# Editing a minibinder against a sesame ribonuclease 3-like protein

The starting design is a helical minibinder of 87 residues, set against ribonuclease 3-like protein 3 from Sesamum, possibly just one domain of it.

Target sequence: MDHQQDLCLRSQEHHGEEETEEKSSSWDNLVEEIKGITGYEFRNPSLLRQAFTHCSYLDQDKTSTASYERLEYIGDAVLGFFMAKEHYAMYPDLAPGQLTKLRAANVDNEKLARVALKCRLHTFLRHRKPLLAGQIKEFEEAIVEYPVHSSGLVDAPKTLADIVESLVGAVYVDSNSMDITCKVFLPSLSV

Starting binder: SRERRRRRRNQRQLARLRAILKRIARAIARNDDDEAERLFRQGLEIIEEYARDNPDDTSDEFISVLPIFDPLLFKFRFLREERAARQ

Modelled complex:
Amino acid sequence: MDHQQDLCLRSQEHHGEEETEEKSSSWDNLVEEIKGITGYEFRNPSLLRQAFTHCSYLDQDKTSTASYERLEYIGDAVLGFFMAKEHYAMYPDLAPGQLTKLRAANVDNEKLARVALKCRLHTFLRHRKPLLAGQIKEFEEAIVEYPVHSSGLVDAPKTLADIVESLVGAVYVDSNSMDITCKVFLPSLSV
Amino acid sequence: SRERRRRRRNQRQLARLRAILKRIARAIARNDDDEAERLFRQGLEIIEEYARDNPDDTSDEFISVLPIFDPLLFKFRFLREERAARQ
Repeated sequence: MDHQQDLCLRSQEHHGEEETEEKSSSWDNLVEEIKGITGYEFRNPSLLRQAFTHCSYLDQDKTSTASYERLEYIGDAVLGFFMAKEHYAMYPDLAPGQLTKLRAANVDNEKLARVALKCRLHTFLRHRKPLLAGQIKEFEEAIVEYPVHSSGLVDAPKTLADIVESLVGAVYVDSNSMDITCKVFLPSLSV
Repeated sequence: SRERRRRRRNQRQLARLRAILKRIARAIARNDDDEAERLFRQGLEIIEEYARDNPDDTSDEFISVLPIFDPLLFKFRFLREERAARQ
């Protein structure tokens, strides 16, 4: 289950319910693997490496500029703007409150976490979160009954959503282009 | 009783949208783009009518069926290009 089978999805590794801080072989080929998944070639690979570094991997004296939080911050804004723009054009009859809720739902934790699973992005994440592997397995099993969205009945690990936003942010910062960023992630946002 | 008739109509429309949602997901899984597009367009008509009749409805029941239609709408042109590129 942990191998990539399309542009966004493959699977990984050792057996059992091991808690793991890092998957070593995926990281060694991160640039090539992400190019294969997204079709985007980073100009500054350090941004890509940052996007897949959780703060738990770093010593406490490191700044947030070495982990993915700032890229997540801008990635959230990029996704929000893109969705608002597309929803405005698509749904001329939706009231502003409905549009606001729709934007939130399209970048919600579960939707982004499903994208991370589909693309197997979690296999590249450097972290020291002991429970994350188990949480991901539970999420993967739970969504089988909800092939599109559970409407809040399933707990999606926040970290899965975070790495989608941080990767979006990294592509945006590296390319300096909303158009490129949107084209990279449109296939991943479709079911 | 006008309110009761409206509630029953709304529930029927939402049930229909949920059923269309499941059918879209199955069509995408089968790579049946024509059926997915047809179902998506059908869902948009129901959403448009519901939104006009219920402009203050921001309930999770209504809003949760919309995210699936949004990604497909972004992708009708791009979905065809993405599939061709993977071949």

The binder's helix 2 lies along the target's Tyr91, Asp93 and Leu94, and the following loop meets Gln98. Helix 3 runs from the target's Lys101 and Leu102 to a largely nonpolar patch around Phe82, Leu186 and Pro187. Below, residues numbered up to 81 are the binder's, and those from 82 upward are the target's.

All structures and binding effects here are computed, not measured, and may be mistaken. Each variant is compared with the parent, the best design so far.

## 1. P71R

Is the P71R variant an improvement or a regression over the parent?

Prediction: A large improvement. Pro71 in helix 3 rests on the target's Leu189, whereas Arg71 lies against Ser190, close to the like-charged Lys111. The binder shifts, adding contacts from Ile63 to Gln98, Pro67 to Leu102 and Phe69 to Tyr91. Proline strains helices, so removing it may let this one settle better despite the repulsion. The edit is carried forward.

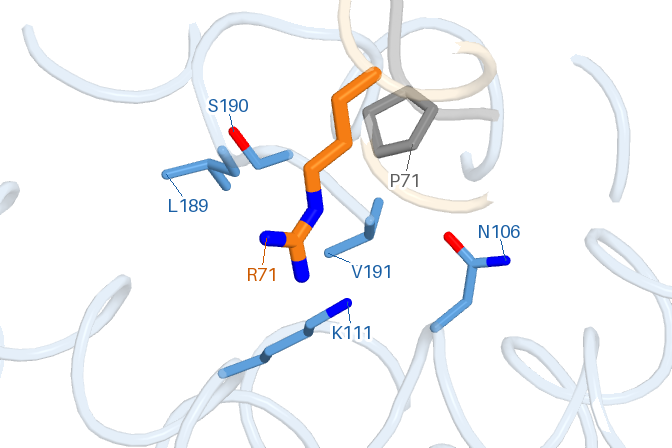
P71R near the target's Lys111, Leu189 and Ser190, with the old side chain gray, the new one orange and target residues blue. Each close-up shows one of several predicted models, with close polar atoms joined by dashes; the discussion ignores those that don't recur across predictions.

## 2. E48L/F74L

Weaker or stronger: the binder with E48L/F74L?

Prediction: Much weaker. Leu48 keeps the packing of Glu48 but cannot hydrogen-bond to the target's Asp93 backbone. Phe74 spans Phe82, Met83, Glu86 and Leu186, while the smaller Leu74 reaches only Leu186 and Ser190. The salt bridge from Arg77 to Glu86 also goes. Either edit could be responsible, and neither is kept.

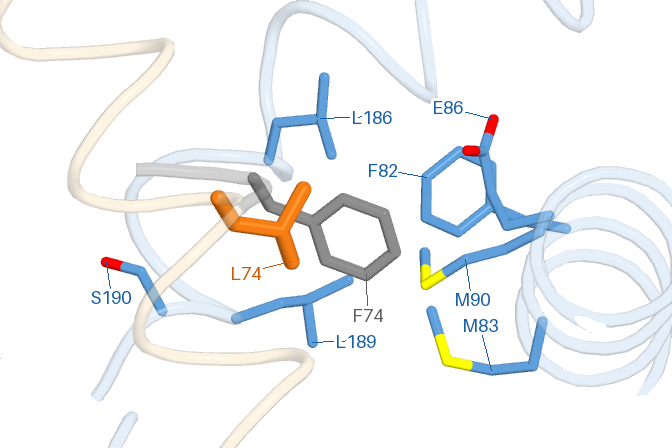
F74L beside the target's Phe82, Met83, Glu86 and Leu186.

## 3. I63R/F69W

After I63R/F69W, does the binder attach better than before?

Prediction: No, far less well. In the parent, Ile63 sits against the target's Gln98 and Lys101, and Phe69 against Tyr91. The variant has no reliable placement, so its contacts cannot be read. A positive charge beside Lys101 and a bulkier ring are both plausible obstacles. The parent stays.

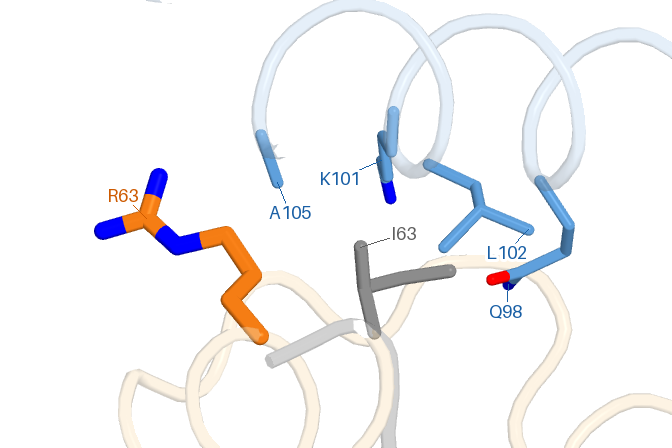
I63R with the target's Gln98, Lys101 and Leu102.

## 4. R52E/F78L

How does R52E/F78L affect the bound state?

Prediction: It is greatly destabilised. Arg52 forms a salt bridge with the target's Asp93, but Glu52 carries the same charge as that aspartate and makes no lasting contact. Leu78 holds Pro187 while losing Leu186. The charge reversal is the likelier culprit, though it is not tested alone. Both edits are dropped.

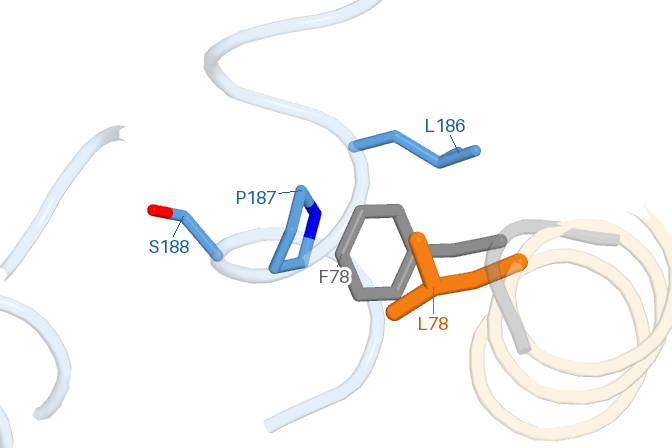
F78L next to the target's Leu186 and Pro187.

## 5. D70L/F74L

Does D70L/F74L mark an improvement or a regression?

Prediction: A large regression. Asp70 hydrogen-bonds to the target's His87, Tyr91 and Asn106. Leucine cannot do this and leans on Glu86 and Met90 instead. Leu74 touches only Ser190, and Arg77 loses its salt bridge. Both variants containing F74L fare badly, which suggests that the ring matters, although each has a second edit. The parent is retained.

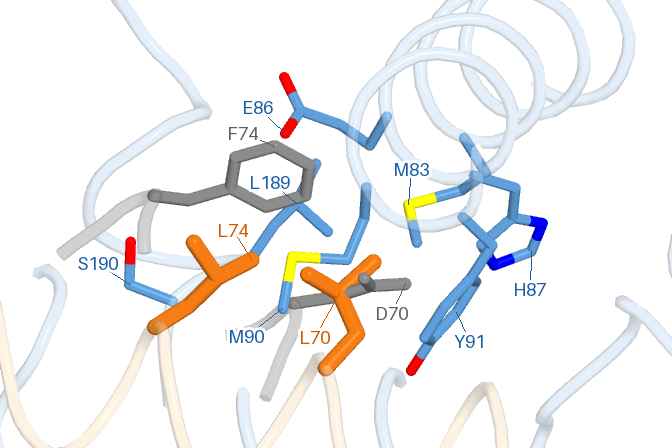
D70L/F74L among the target's Met83, Glu86, His87, Met90 and Tyr91.

## 6. D57E/L73F

Is the binder weaker or stronger with D57E/L73F?

Prediction: Weaker. Glu57 preserves the backbone hydrogen bond to the target's Gln98, and Phe73 rests on Met90 as leucine does. Elsewhere, Asn54 loses its bond to Gln98 and Arg52 its packing on Asp93. The larger side chains may nudge the binder without finding new partners. Neither is kept.

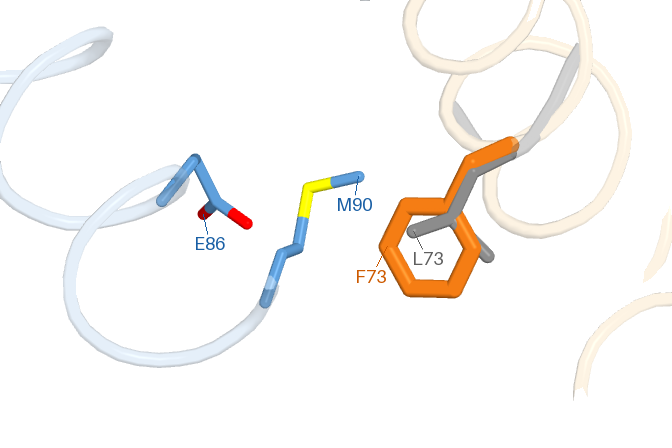
L73F by the target's Glu86 and Met90, with the old binder overlaid on the new pose.

## 7. P55Y

Does P55Y help the binder attach?

Prediction: No, it attaches much less well. Pro55 in the loop only grazes the target's Ala95 and Gln98, while Tyr55 packs against Ala95. Thr58 gains a hydrogen bond to Gln98 but stops packing there, and Asp57 loses its backbone bond. Proline's rigidity probably shapes the loop, a role that its few contacts conceal. Pro55 stays.

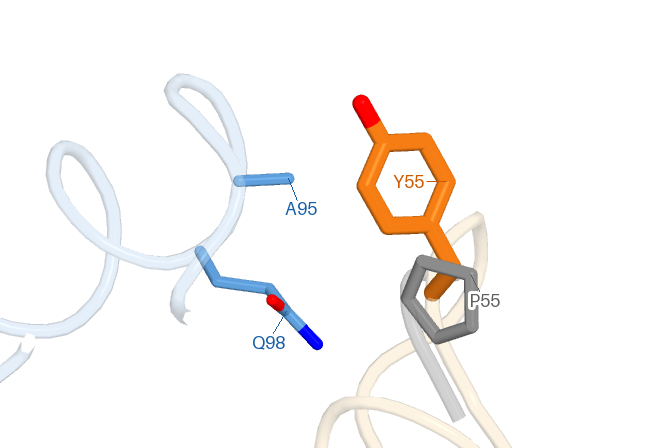
P55Y beside the target's Ala95 and Gln98.

## 8. D70Y/L73Y

What does D70Y/L73Y do to the bound state?

Prediction: It is severely destabilised, with no dependable pose. In the parent, Asp70 bonds to the target's His87, Tyr91 and Asn106, and Leu73 covers Met90. Two tyrosines may be too bulky for these close quarters, and one displaces a well-connected carboxylate. The variant is set aside.

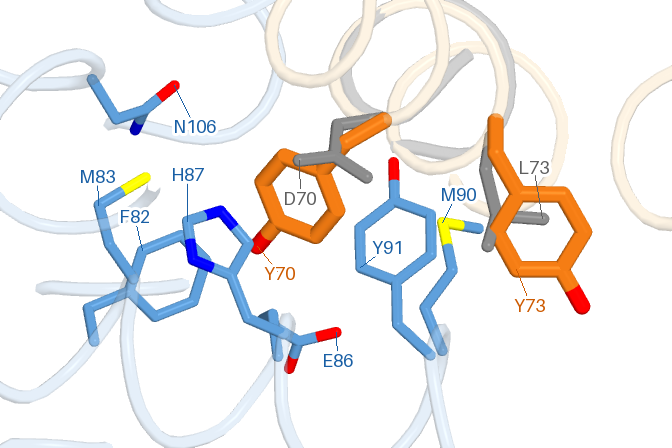
D70Y/L73Y near the target's His87, Met90, Tyr91 and Asn106.

## 9. E48N/P67V

Is E48N/P67V a step forward or back from the parent?

Prediction: A step forward. Asn48 makes fewer contacts than Glu48, but still packs on the target's Asp93 and removes a negative charge beside it. Val67 only brushes Leu102, Ala105 and Asn106, where proline packs, while Ile63 gains Leu102. Less repulsion or a helix relieved of another proline could explain the gain. Both edits enter the parent.

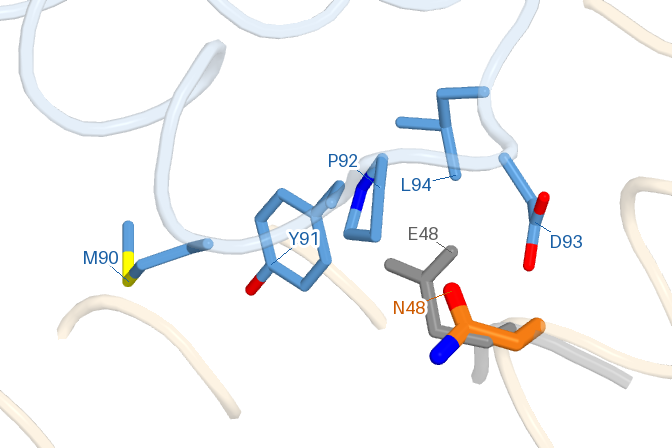
E48N along the target's Tyr91, Pro92 and Asp93.

## 10. D57S/T58I

Weaker or stronger: the binder carrying D57S/T58I?

Prediction: Weaker. Ser57 keeps the backbone bond to the target's Gln98. Ile58 packs on Gln98 as threonine does, but the backbone bond to Lys101 disappears. Both edits remove side chains that can steady a turn, so the loop's shape may suffer. Neither is adopted.

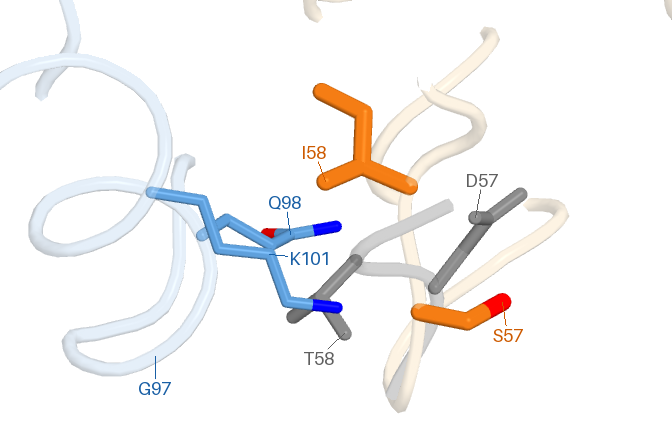
D57S/T58I beside the target's Gly97, Gln98 and Lys101.

## 11. D57S/F78Y

With D57S/F78Y, does the binder hold the target better?

Prediction: No, less well. Ser57 again retains its backbone bond to the target's Gln98, and Tyr78 adds Ser190 to the existing Pro187 contact. Other contacts reshuffle, with Thr58 leaving Gln98 and Arg71 losing a hydrogen bond to the Val191 backbone. Suspicion falls on D57S, which the preceding variant shares. The parent stands.

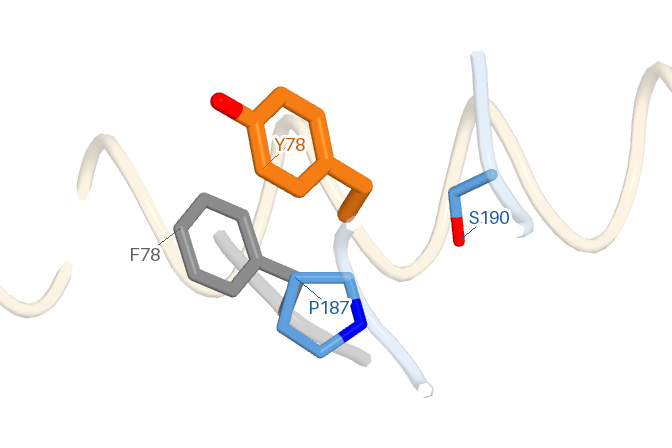
F78Y against the target's Pro187 and Ser190.

## 12. L44M

What is the impact of L44M on the bound state?

Prediction: It is essentially unaltered. Leucine and methionine both pack on the target's Tyr91, and gains and losses elsewhere seem to cancel. This helix 2 position appears to accept either nonpolar side chain. Leu44 remains.

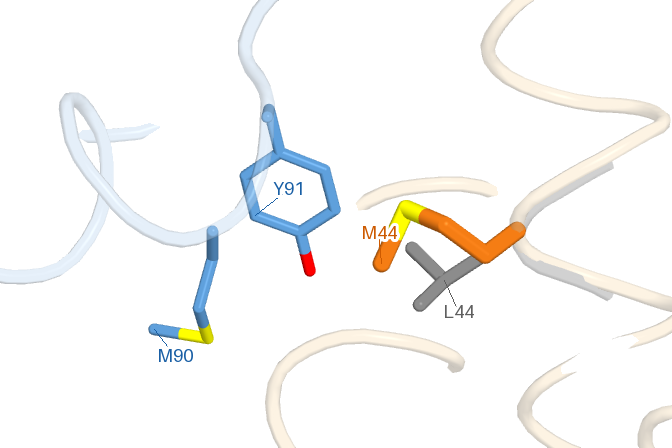
L44M next to the target's Met90 and Tyr91.

## 13. D57N/E81V

Is the D57N/E81V variant an improvement or a regression?

Prediction: A large regression. Asn57 makes only glancing contact with the target's Gln98, losing the backbone bond, and the bonds from Asn54 to Gln98 and Thr58 to Lys101 go too. Glu81 merely skims Leu186, and Val81 has no stable contact. The losses cluster in the loop, pointing to D57N without proving it. Both edits are discarded.

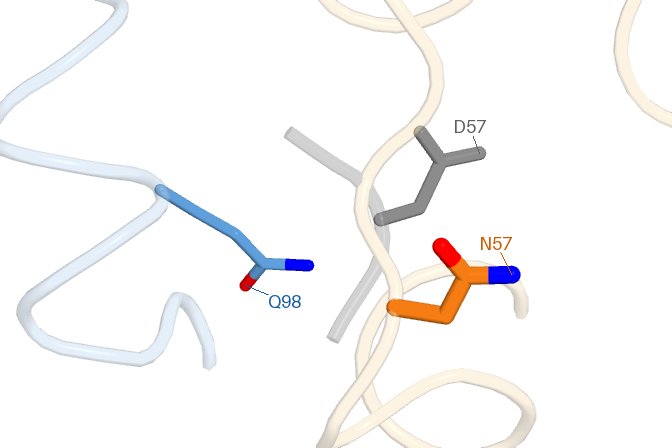
D57N facing the target's Gln98.

## 14. A51G/F78Y

Does A51G/F78Y make the binder weaker or stronger?

Prediction: Neither. Ala51 packs on the target's Leu94, whereas Gly51 only brushes it and Phe62 picks up the contact. Tyr78 rests on Pro187 just as phenylalanine does, so its hydroxyl seems to add little. The parent is unchanged.

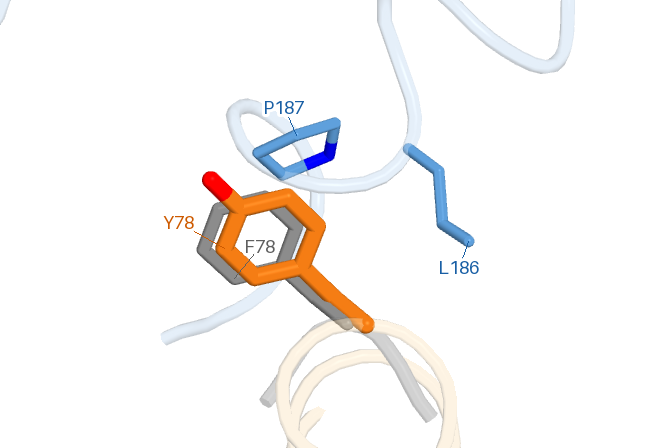
F78Y near the target's Leu186 and Pro187.

## 15. A51G/F78V

After A51G/F78V, does the binder attach better?

Prediction: Yes, it attaches better. Gly51 again loosens its touch on the target's Leu94, which Phe62 takes up. Val78 packs on both Leu186 and Pro187, where Phe78 reaches only Pro187, and Phe69 gains Met90. This variant differs from the preceding one only at position 78, so alongside Gly51, valine suits this spot better than tyrosine, perhaps through its compactness. Both edits are carried forward.

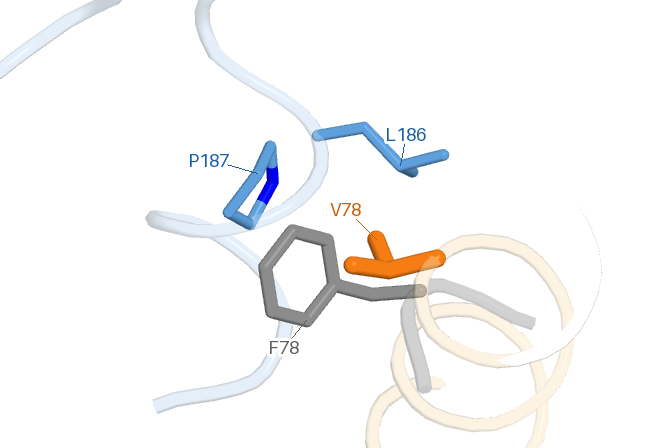
F78V against the target's Leu186 and Pro187.

## 16. G51S

How does the bound state respond to G51S?

Prediction: It is destabilised. Gly51 makes only light contacts, while Ser51 packs on the target's Leu94 and hydrogen-bonds to the Asp93 backbone. However, Asn48, which in this parent bonds to that backbone and packs on Pro92, loses both contacts. Serine seems to compete with its neighbour, so its new bond is a poor exchange. Gly51 stays.

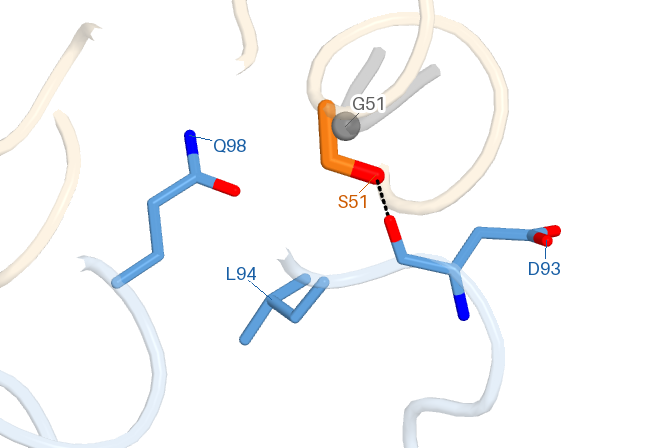
G51S beside the target's Asp93, Leu94 and Gln98.

## 17. L44M/R77Q

Does L44M/R77Q improve on the parent or fall behind it?

Prediction: It falls behind. Met44 adds the target's Met90 to its Tyr91 contact, but neutral Gln77 gives up the salt bridge with Glu86 and scarcely reaches Met90. The bridge from Asp60 to Lys101 is also lost. Since L44M alone makes little difference in an earlier parent, R77Q is the likelier cause. Neither is kept.

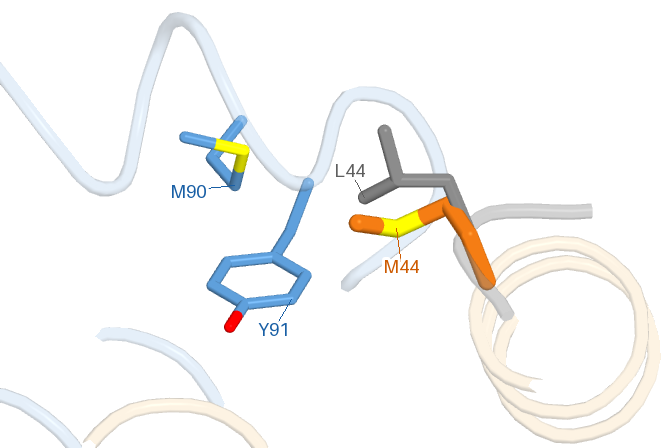
L44M with the target's Met90 and Tyr91.

## 18. D57S

Weaker or stronger: the binder with D57S?

Prediction: Weaker. The backbone bond to the target's Gln98 survives, and the only contact lost is the distant one between Phe69 and Met90. The contacts do not readily explain the result. Aspartate may help organise the loop, which would fit the poorer showing of variants with serine, asparagine or glutamate here. Asp57 is retained.

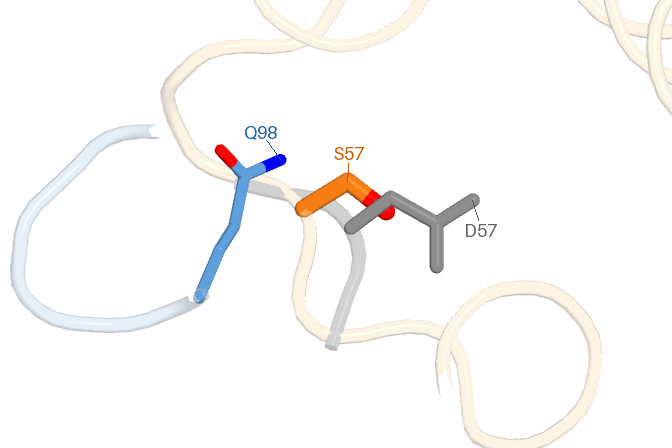
D57S facing the target's Gln98.

## What the predictions favor

The best design is variant 15, which carries E48N/A51G/P67V/P71R/F78V. It is predicted to bind far better than the start, with a confidently modelled interface.

Final binder: SRERRRRRRNQRQLARLRAILKRIARAIARNDDDEAERLFRQGLEIINEYGRDNPDDTSDEFISVLVIFDRLLFKFRVLREERAARQ

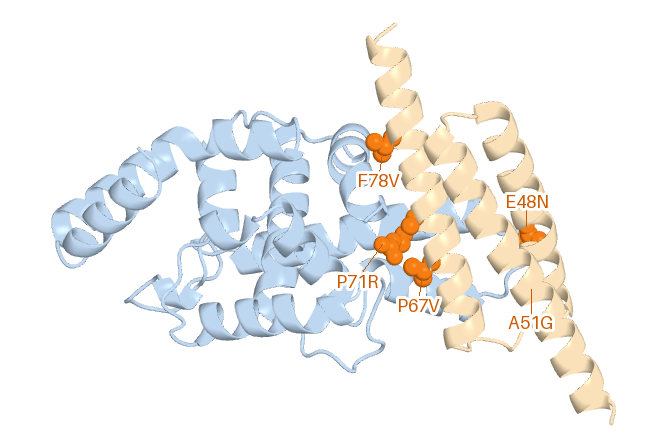
The final complex, with the target pale blue, the binder pale orange and the side chains that differ from the start as orange spheres.

Along helix 3, the predictions favor nonpolar packing around a polar anchor. The binder's Phe74 covers the target's Met83, Glu86, Leu186 and Leu189, with compact Val78 on Leu186 and Pro187. Ile63 and Leu66 meet Leu102, while Phe69 and Leu73 meet Met90. Between them, Asp70 hydrogen-bonds to His87, Tyr91 and Asn106. Arginine is preferred to proline at 71, and Arg77 and Asp60 pair with the target's Glu86 and Lys101.

On helix 2, the modelled preference is for leucine or methionine at 44 against the target's Tyr91, and for neutral Asn48 and positive Arg52 beside Asp93. Glycine is favored over serine at 51. The loop does best with Pro55, Asp57 and Thr58 intact, presenting its backbone to Gln98 and Lys101.

The predictions argue against disturbing that loop or breaking the salt bridges. From paired edits, they also caution against shrinking Phe74, replacing Asp70 and crowding the middle of helix 3 with larger side chains.